# Reshaping a minibinder along a peptidase's strand and helix

A glutamate sits amid leucine, tryptophan, methionine and phenylalanine side chains on a helix of the target, a charged residue in otherwise oily surroundings. The target is a peptidase S9 prolyl oligopeptidase catalytic domain-containing protein from a plant metagenome, and its partner is a 63-residue minibinder. All structures and effects on binding described here are computed, not measured.

Target sequence: MITQTDRFRCAVVVAPVWPSWTGSPLLFTRNWQMMAQWTGVSVLDDPAAYVGLSAVFRAERVRTPVLLAVGDDDGMFLLGAIEQYNALRFAGKEVTLLRYPGQGHVFQGDGLRDLWQREMAYFDRHLKQDRRVAQASPSIPAGPK

Starting binder: MSIDEILRKAEEEEGSPGFPIILSKKPTSDDIYRIHEEFDLLNKKRSKNSFFPFPYIILVEKD

Folding the sequences together gives this model.
């Protein structure tokens, strides 16, 4: 979607991000079998079809800032997030990758709270028209000491 | 439109799990919490019948 349009101010993507269709069937046996079943050919027999299905090769078309977040324990989705991050980074795009040690697919505890805060900060940074100006808000007091 | 209505509509428009959540304005912290909660529920419902968990994607439109 974001490789085909510039209608979006920013994007937040939290696992899963699949590895590319060119990569994932060569890294994971079940992805080899499943993607060959879905497409009718293997990546080795028709690599051009798999390039066509793989959004990473259109990273140069991306105009939307992207925040990617993934847990280090999320298996193939960690690899997918790293692949997407590097494709965007090497294409000179605005992209951030957050990796969370000890988190799996569903974030919990302090990792989830940290992700939440970083998502809000990311939206605040990129959504300037929603920024409040000159409206007095009480300072949040420091916590008890 | 409530965050629940946005999430339901996203499933209807795409017709498959993983359809991006498209917002027309900056989400509140409560909106983000609700999206995380729904993401968790959807993945629990789907884990038995899918190799791929439901993706969590938020796109915020330009004005």
């Amino acid at each position: 979607m974001i490789t085909q349009t510039d209608r979006f101010r920013c994007a937040v993507v939290v696992a899963p991000v699949w590895p590319s269709w060119t990569g994932s069937p060569l890294l994971f046996t079940r992805n080899w079998q499943m993607m060959a079943q879905w497409t009718g050919v293997s990546v080795l027999d028709d690599p051009a079809a798999y390039v066509g299905l793989s959004a990473v090769f259109r990273a140069e078309r991306v105009r939307t800032p992207v925040l990617l977040a993934v847990g280090d324990d999320d298996g193939m989705f960690l690899l997918g997030a790293i692949e997407q991050y590097n494709a965007l980074r090497f294409a000179g795009k605005e992209v951030t990758l957050l990796r969370y040690p000890g988190q799996g697919h569903v974030f919990q505890g302090d990792g989830l709270r940290d992700l939440w805060q970083r998502e809000m900060a990311y939206f605040d940074r990129h959504l300037k028209q929603d920024r409040r100006v000159a409206q007095a808000s009480p300072s949040i007091p420091a916590g008890p000491k | 439109m409530s965050i629940d209505e946005i999430l339901r509509k996203a499933e209807e428009e795409e017709g498959s799990p993983g359809f991006p959540i498209i917002l027309s304005k900056k989400p509140t912290s409560d909106d983000i919490y609700r999206i995380h909660e729904e993401f968790d529920l959807l993945n629990k419902k789907r884990s038995k019948n899918s190799f791929f968990p439901f993706p969590y994607i938020i796109l915020v439109e330009k004005d």

In the starting model, the binder's second strand pairs backbone to backbone with the target strand running from R9 to V14. The binder's second helix lies against the target helix bearing that glutamate, E119, while the binder loop around position 53 reaches target F77 and H105. Each round makes substitutions in the parent sequence, the best design so far.

## The second helix and its surroundings

Round 1 makes P27K/S29T/F52M/E61D, and predicted binding is reduced. In the parent, P27 rests on target F123, S29 on target W116 and M120, and F52 among target W18, M34, M76 and F77, while E61 forms a salt bridge with target R7. The variant cannot be placed reliably on the target, so what happens to these contacts is unknown. The parent stays.

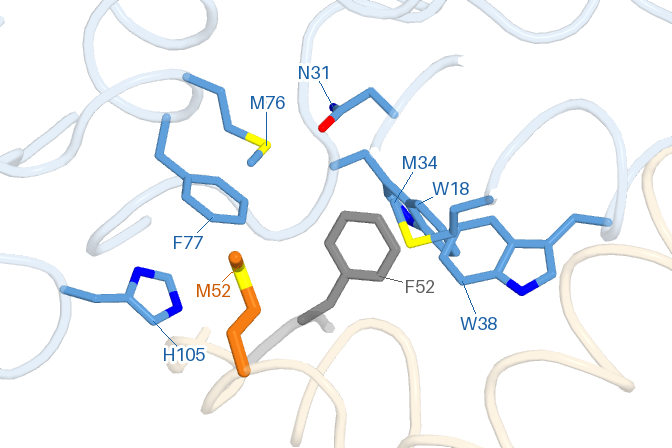
F52M near target W18, M34, M76 and F77, with the old side chain in gray, the new one in orange and target residues in blue. Each close-up shows one of several predicted models, with close polar atoms joined by dashes; the text goes by what most predictions agree on, which may be fewer bonds.

Round 2 tries S29H, which leaves predicted binding about the same. Serine touches target W116 and M120, whereas histidine touches only M120. The larger polar side chain seems to offer this hydrophobic patch nothing extra, and it is not kept.

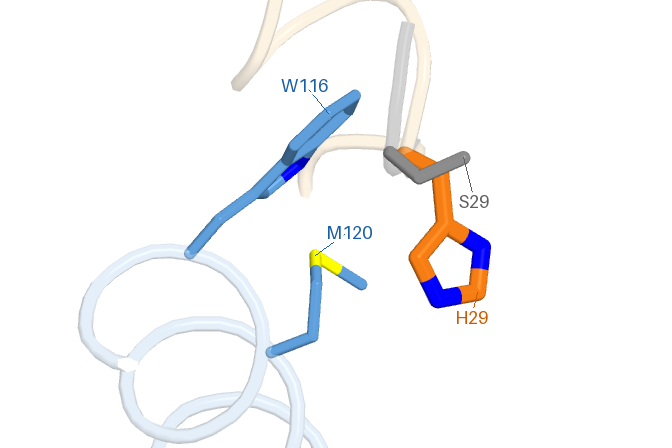
S29H beside target W116 and M120.

With I32M/H36I/F52Y/L59M in round 3, predicted binding is essentially unchanged. The parent's I32 lies against target W116 and F123, its H36 hydrogen-bonds to target E119, and its L59 meets target M1, F8 and A11. No dependable arrangement emerges for the variant, so the tie says little about how the replacements fit. None is adopted.

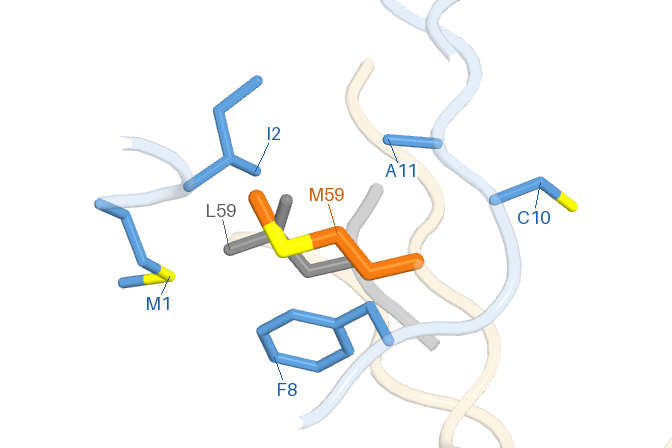
L59M near target M1, F8 and A11.

## Facing the target's loops

Round 4 introduces P55D at the start of the second strand, and the modelled interaction gets stronger. Proline rests against target P16. Aspartate preserves that contact, reaches target V17 and hydrogen-bonds to its backbone. A carboxylate can accept a hydrogen bond from a backbone amide, which a proline side chain cannot, and this may contribute to the gain. Elsewhere, binder I32 picks up target E119 and M120, and binder N43 meets target V106. D55 joins the parent sequence.

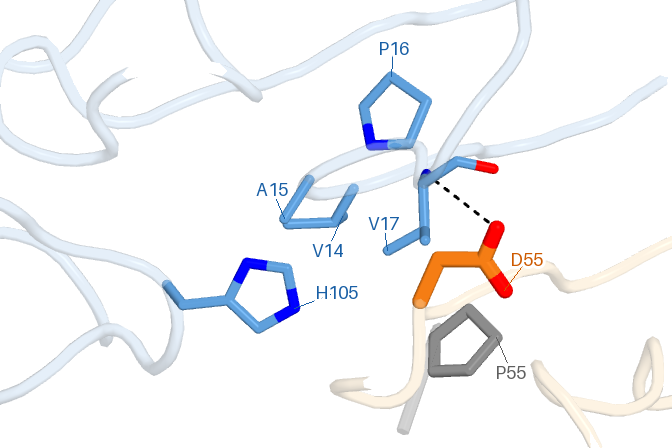
P55D beside target A15, P16 and V17.

D40N, the substitution in round 5, is expected to hurt. Both side chains lean from the second helix onto target V106, so the contacts do not explain the loss. Since aspartate and asparagine have nearly the same shape, the missing negative charge is one possible cause. The parent retains D40.

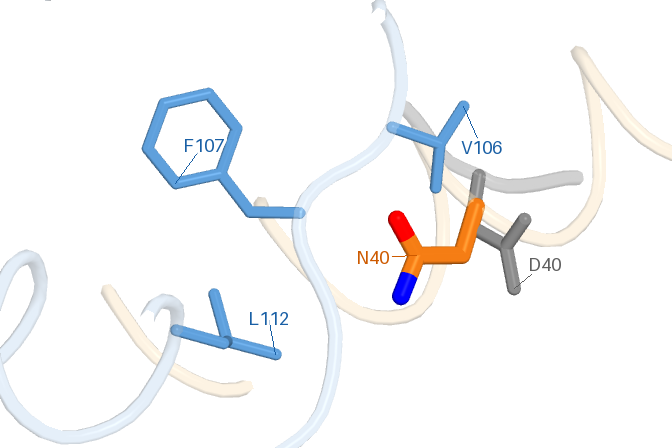
D40N near target V106, F107 and L112.

Round 6 places F54P in the loop before the second strand, and the modelled interface improves. Either residue hydrogen-bonds to target H105 through its backbone, so that bond needs no aromatic ring. Proline restricts backbone rotation and may hold the loop in a suitable shape, and nearby binder F52 gains contact with target M34. P54 is carried forward.

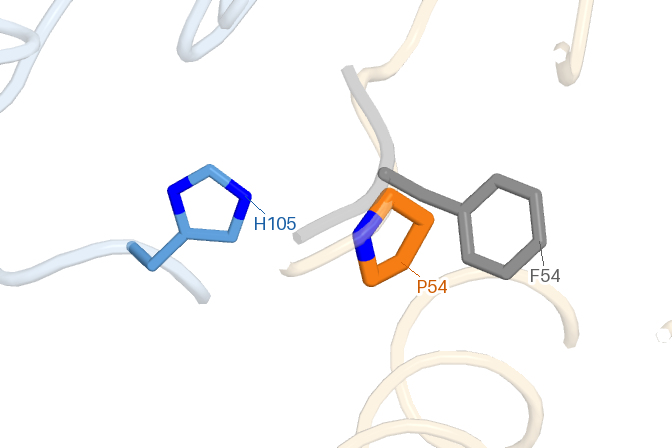
F54P beside target H105.

## The paired strand and the helical face

Round 7 combines F51L/F52P/Y56L/I57V, and predicted binding is improved. In the binder loop, F51 touches target R30 and F52 touches target M34, W38 and M76, but neither replacement makes a lasting contact. On the strand, L56 gives up tyrosine's hydrogen bond to target E119 while preserving both packing and backbone pairing with target V14. V57 sits on target V13 just as isoleucine does.

The contacts alone do not account for the gain. Smaller side chains may let the strands settle together more comfortably, or another proline may steady the loop. No single substitution can take the credit, and all four enter the parent.

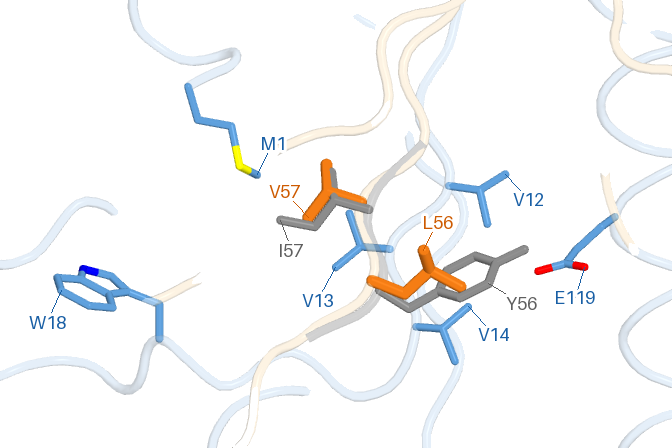
Y56L/I57V with target V12, V13, V14 and E119.

In round 8, P20I/S29L/I32L is expected to help. Serine 29 of the parent only grazes target M120, whereas leucine lies against both target W116 and M120, a natural match of nonpolar surfaces. Binder L32 holds on to target E119 and M120 but lacks isoleucine's contacts with target W116 and F123. Position 20, in the binder's first strand, has no persistent partner before or after. Better coverage by L29 is a plausible explanation, though it is not tested alone. This variant becomes the parent.

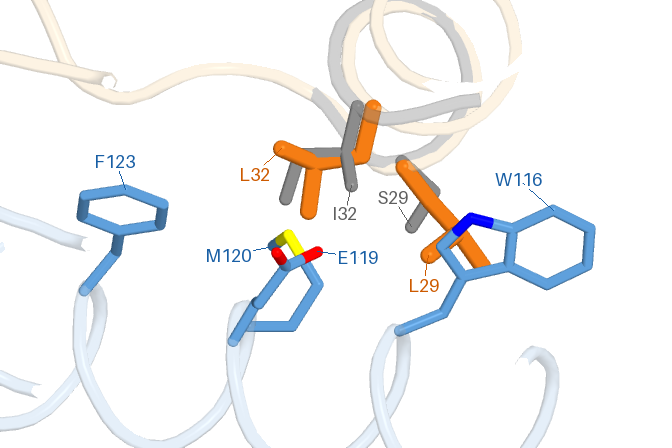
S29L/I32L against target W116, E119, M120 and F123.

Round 9 tests V60I, and the modelled interaction is about as strong as before. The backbone still pairs with target R9 and C10, and the side chain still meets target F123 and L127. Isoleucine also touches target C10, without evident benefit. Both residues are beta-branched and well suited to a strand, which may explain the tie. Valine stays.

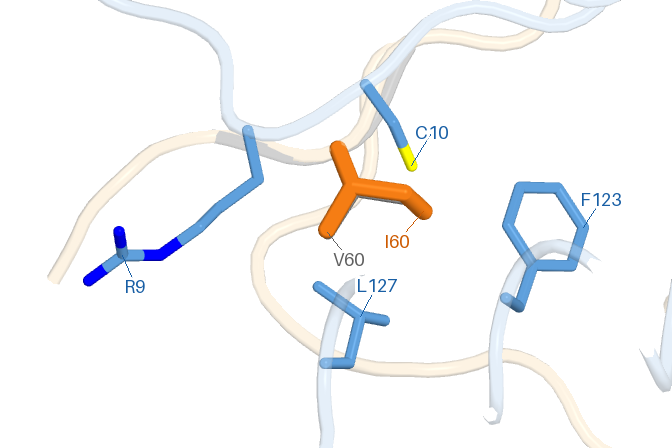
V60I among target R9, C10, F123 and L127.

Round 10 applies F39Y/N43Y/V60I, with no appreciable change in predicted binding. On the second helix, F39 only brushes target H105 and V106, while tyrosine hydrogen-bonds to H105 and rests on V106. Binder Y43 adds target H105 to asparagine's contact with target V106, and I60 behaves as before. New hydrogen bonds must repay the cost of displacing water, and these may only break even. The parent is unchanged.

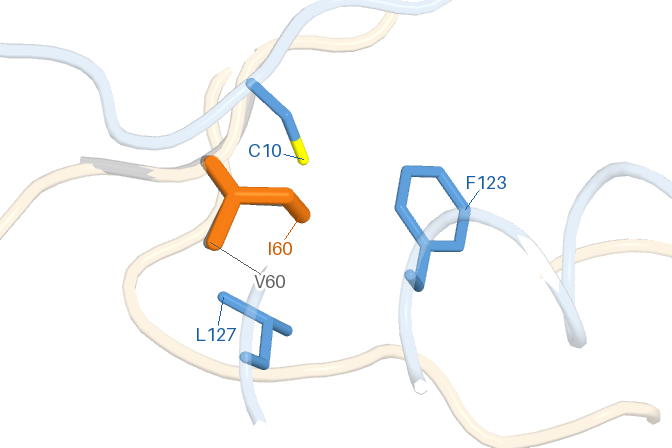
V60I with target C10, F123 and L127.

## The ends of the second strand

Round 11 makes D55Y, and the modelled interaction gets weaker. Tyrosine still contacts target P16 and V17, but the hydrogen bond to the V17 backbone disappears. Both proline and tyrosine fare worse than aspartate here, suggesting that packing alone serves this target loop less well than a compact carboxylate. D55 remains.

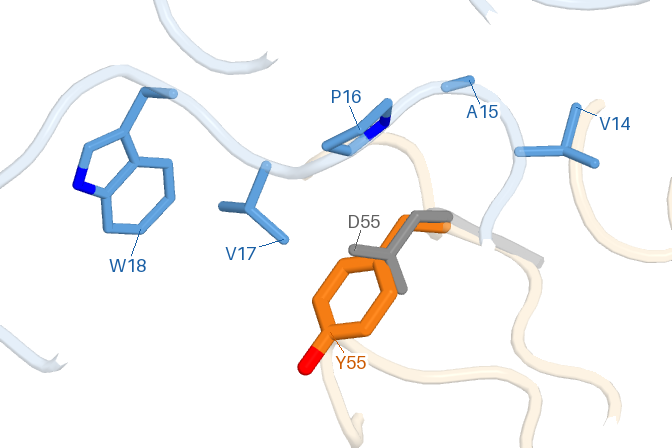
D55Y beside target P16, V17 and W18.

After L23E/D55S/V60I in round 12, the modelled interface deteriorates sharply. Binder L23, on the first strand, has no stable target contact, whereas glutamate touches target F8 and forms a salt bridge with target R7. Binder E61 loses its own bridge to that arginine, so one ion pair merely replaces another. S55 hydrogen-bonds to the backbone of target A15 and V17 but lacks aspartate's charge and its packing against V17.

Because V60I is neutral alone, suspicion falls on the other two substitutions, which cannot be separated. Preserving a hydrogen bond at binder position 55 is evidently not enough to protect this combination, and it is discarded.

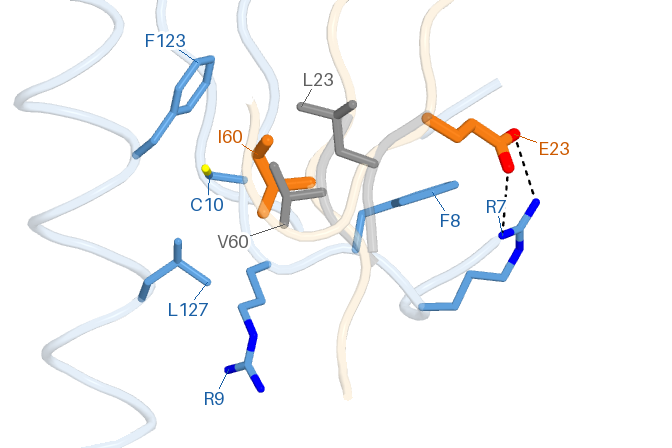
L23E/V60I with target R7, F8, C10, F123 and L127.

## Where the binder's helix and strand meet the target

Round 13 brings in H36I/D40E/P53Y, and predicted binding is greatly reduced. The parent's H36 nestles among target L112, L115, W116 and E119 and hydrogen-bonds to the glutamate. Isoleucine keeps only L112 and W116. Binder E40 still touches target V106, and Y53, like proline, touches target F77 and H105.

Depriving target E119 of a polar partner may be costly. H36I is also part of the neutral round 3, but that sequence still has Y56, another possible partner for the glutamate. The longer acid at position 40 or the lost proline could contribute too, and the parent stands.

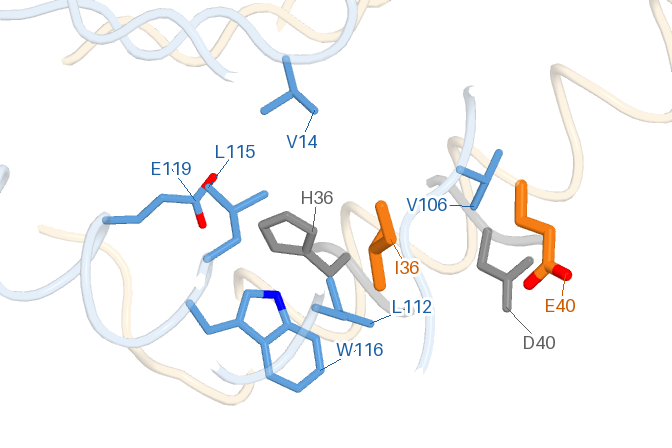
H36I/D40E near target V106, L112, L115, W116 and E119.

T28N in round 14 is expected to make little difference. In the loop just before the second helix, threonine and asparagine each only skim target M120. Exchanging small polar residues at the rim appears to matter little, and threonine is retained.

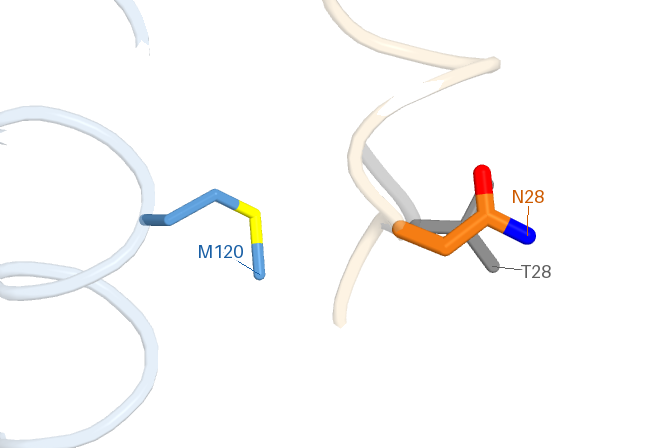
T28N near target M120.

Round 15 tries L29D/F39Y/L56F/I58Y, and the modelled interaction becomes much weaker. D29 puts a charge beside a hydrophobic patch, losing target W116 and scarcely reaching target M120. Y39 hydrogen-bonds to target H105. F56 and Y58 preserve the strand pairing, with Y58 touching target V12 and E119 in addition to isoleucine's partner, F123.

The binder also shifts on the target, and its H36 loses target L115. Crowding by the new strand aromatics and the loss of leucine's packing are both reasonable suspects. Nothing is carried forward.

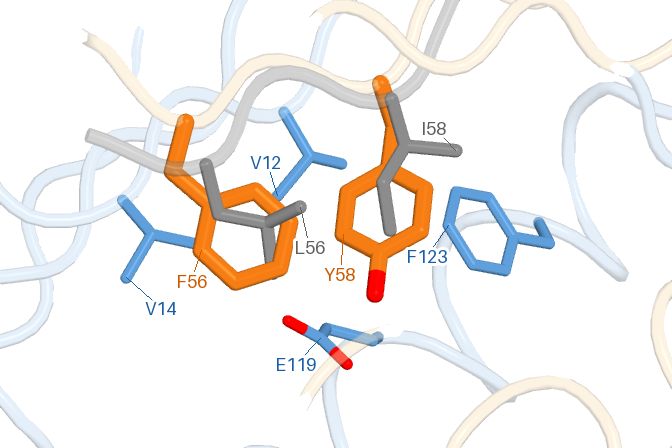
L56F/I58Y with target V12, V14, E119 and F123.

The substitutions of round 16, N43D/P53L/L56W/D63Q, are expected to hurt badly. Their own contacts hardly change: D43 meets target V106, L53 meets target F77 and H105, W56 pairs with target V14, and the terminal Q63 stays at the fringe. The unedited binder H36, however, loses target L115 and E119, including its hydrogen bond. One reading is that the bulky tryptophan displaces the histidine, although the added charge or the lost proline may also be responsible. The parent is kept.

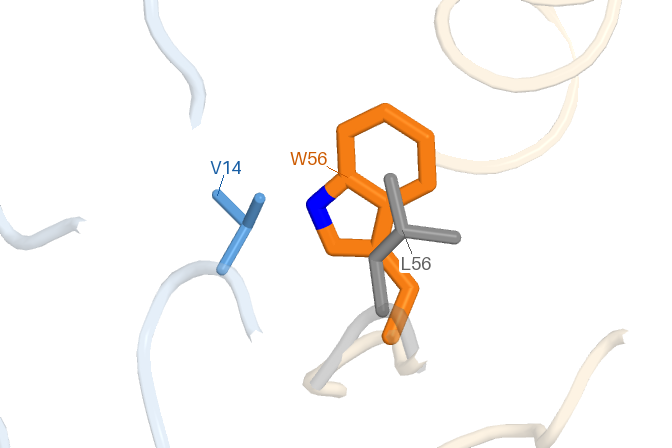
L56W beside target V14.

Round 17 tests N43Y alone, and predicted binding holds roughly level. Tyrosine spans target H105 and V106, where asparagine reaches only V106. Elsewhere, small gains accompany small losses, such as the contact between binder P17 and target W18. As in round 10, a larger footprint on this loop brings no clear advantage, so N43 stays.

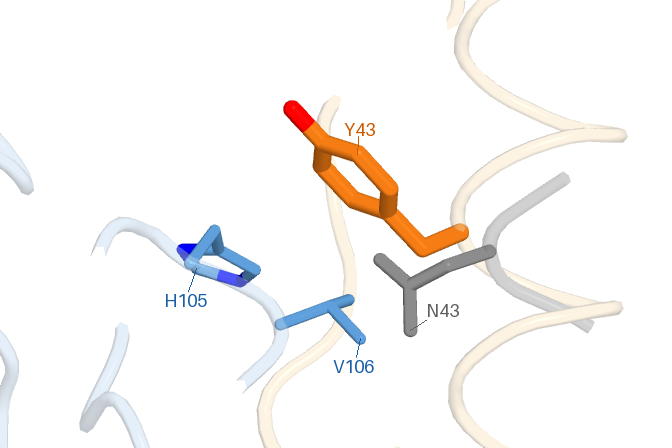
N43Y beside target H105 and V106.

## The whole interface

The best design is the one from round 8, which carries P20I/S29L/I32L/F51L/F52P/F54P/P55D/Y56L/I57V relative to the start. Its predicted binding is greatly improved, and its interface is modelled with confidence.

Final binder: MSIDEILRKAEEEEGSPGFIIILSKKPTLDDLYRIHEEFDLLNKKRSKNSLPPPDLVILVEKD

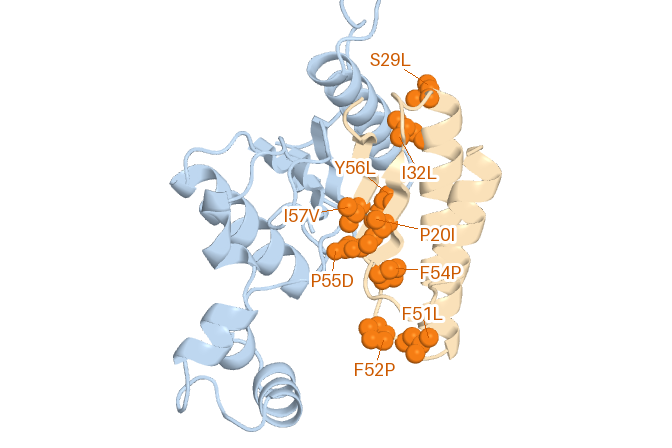
The final complex, with the target in pale blue, the binder in pale orange and side chains that differ from the start as orange spheres.

The predictions favor a binder strand that pairs with the target's backbone through positions 56, 58 and 60 and carries moderately sized aliphatic side chains: leucine at 56, isoleucine at 58, and valine or isoleucine at 60. Just ahead of them, they favor proline at 54 and an aspartate at 55 that reaches the backbone of target V17. These two choices have the most direct support, since each helps as a single substitution.

On the binder helix, the favored arrangement has leucines at 29 and 32 over the patch around target W116 and M120, and histidine at 36 as a polar partner for target E119, though this evidence comes from grouped substitutions. Aspartate is preferred to asparagine at 40.

The predictions argue against tyrosine at binder position 55 and, less certainly, against aromatics at 56 and 58, acids at 23 and 29, and replacing P53. Tyrosines at 39 and 43 add contacts without improving predicted binding, and the phenylalanines at 51 and 52 appear dispensable. What this target seems to reward is a compactly paired strand, nonpolar cover for its helix, and polar groups placed to meet its V17 backbone and E119.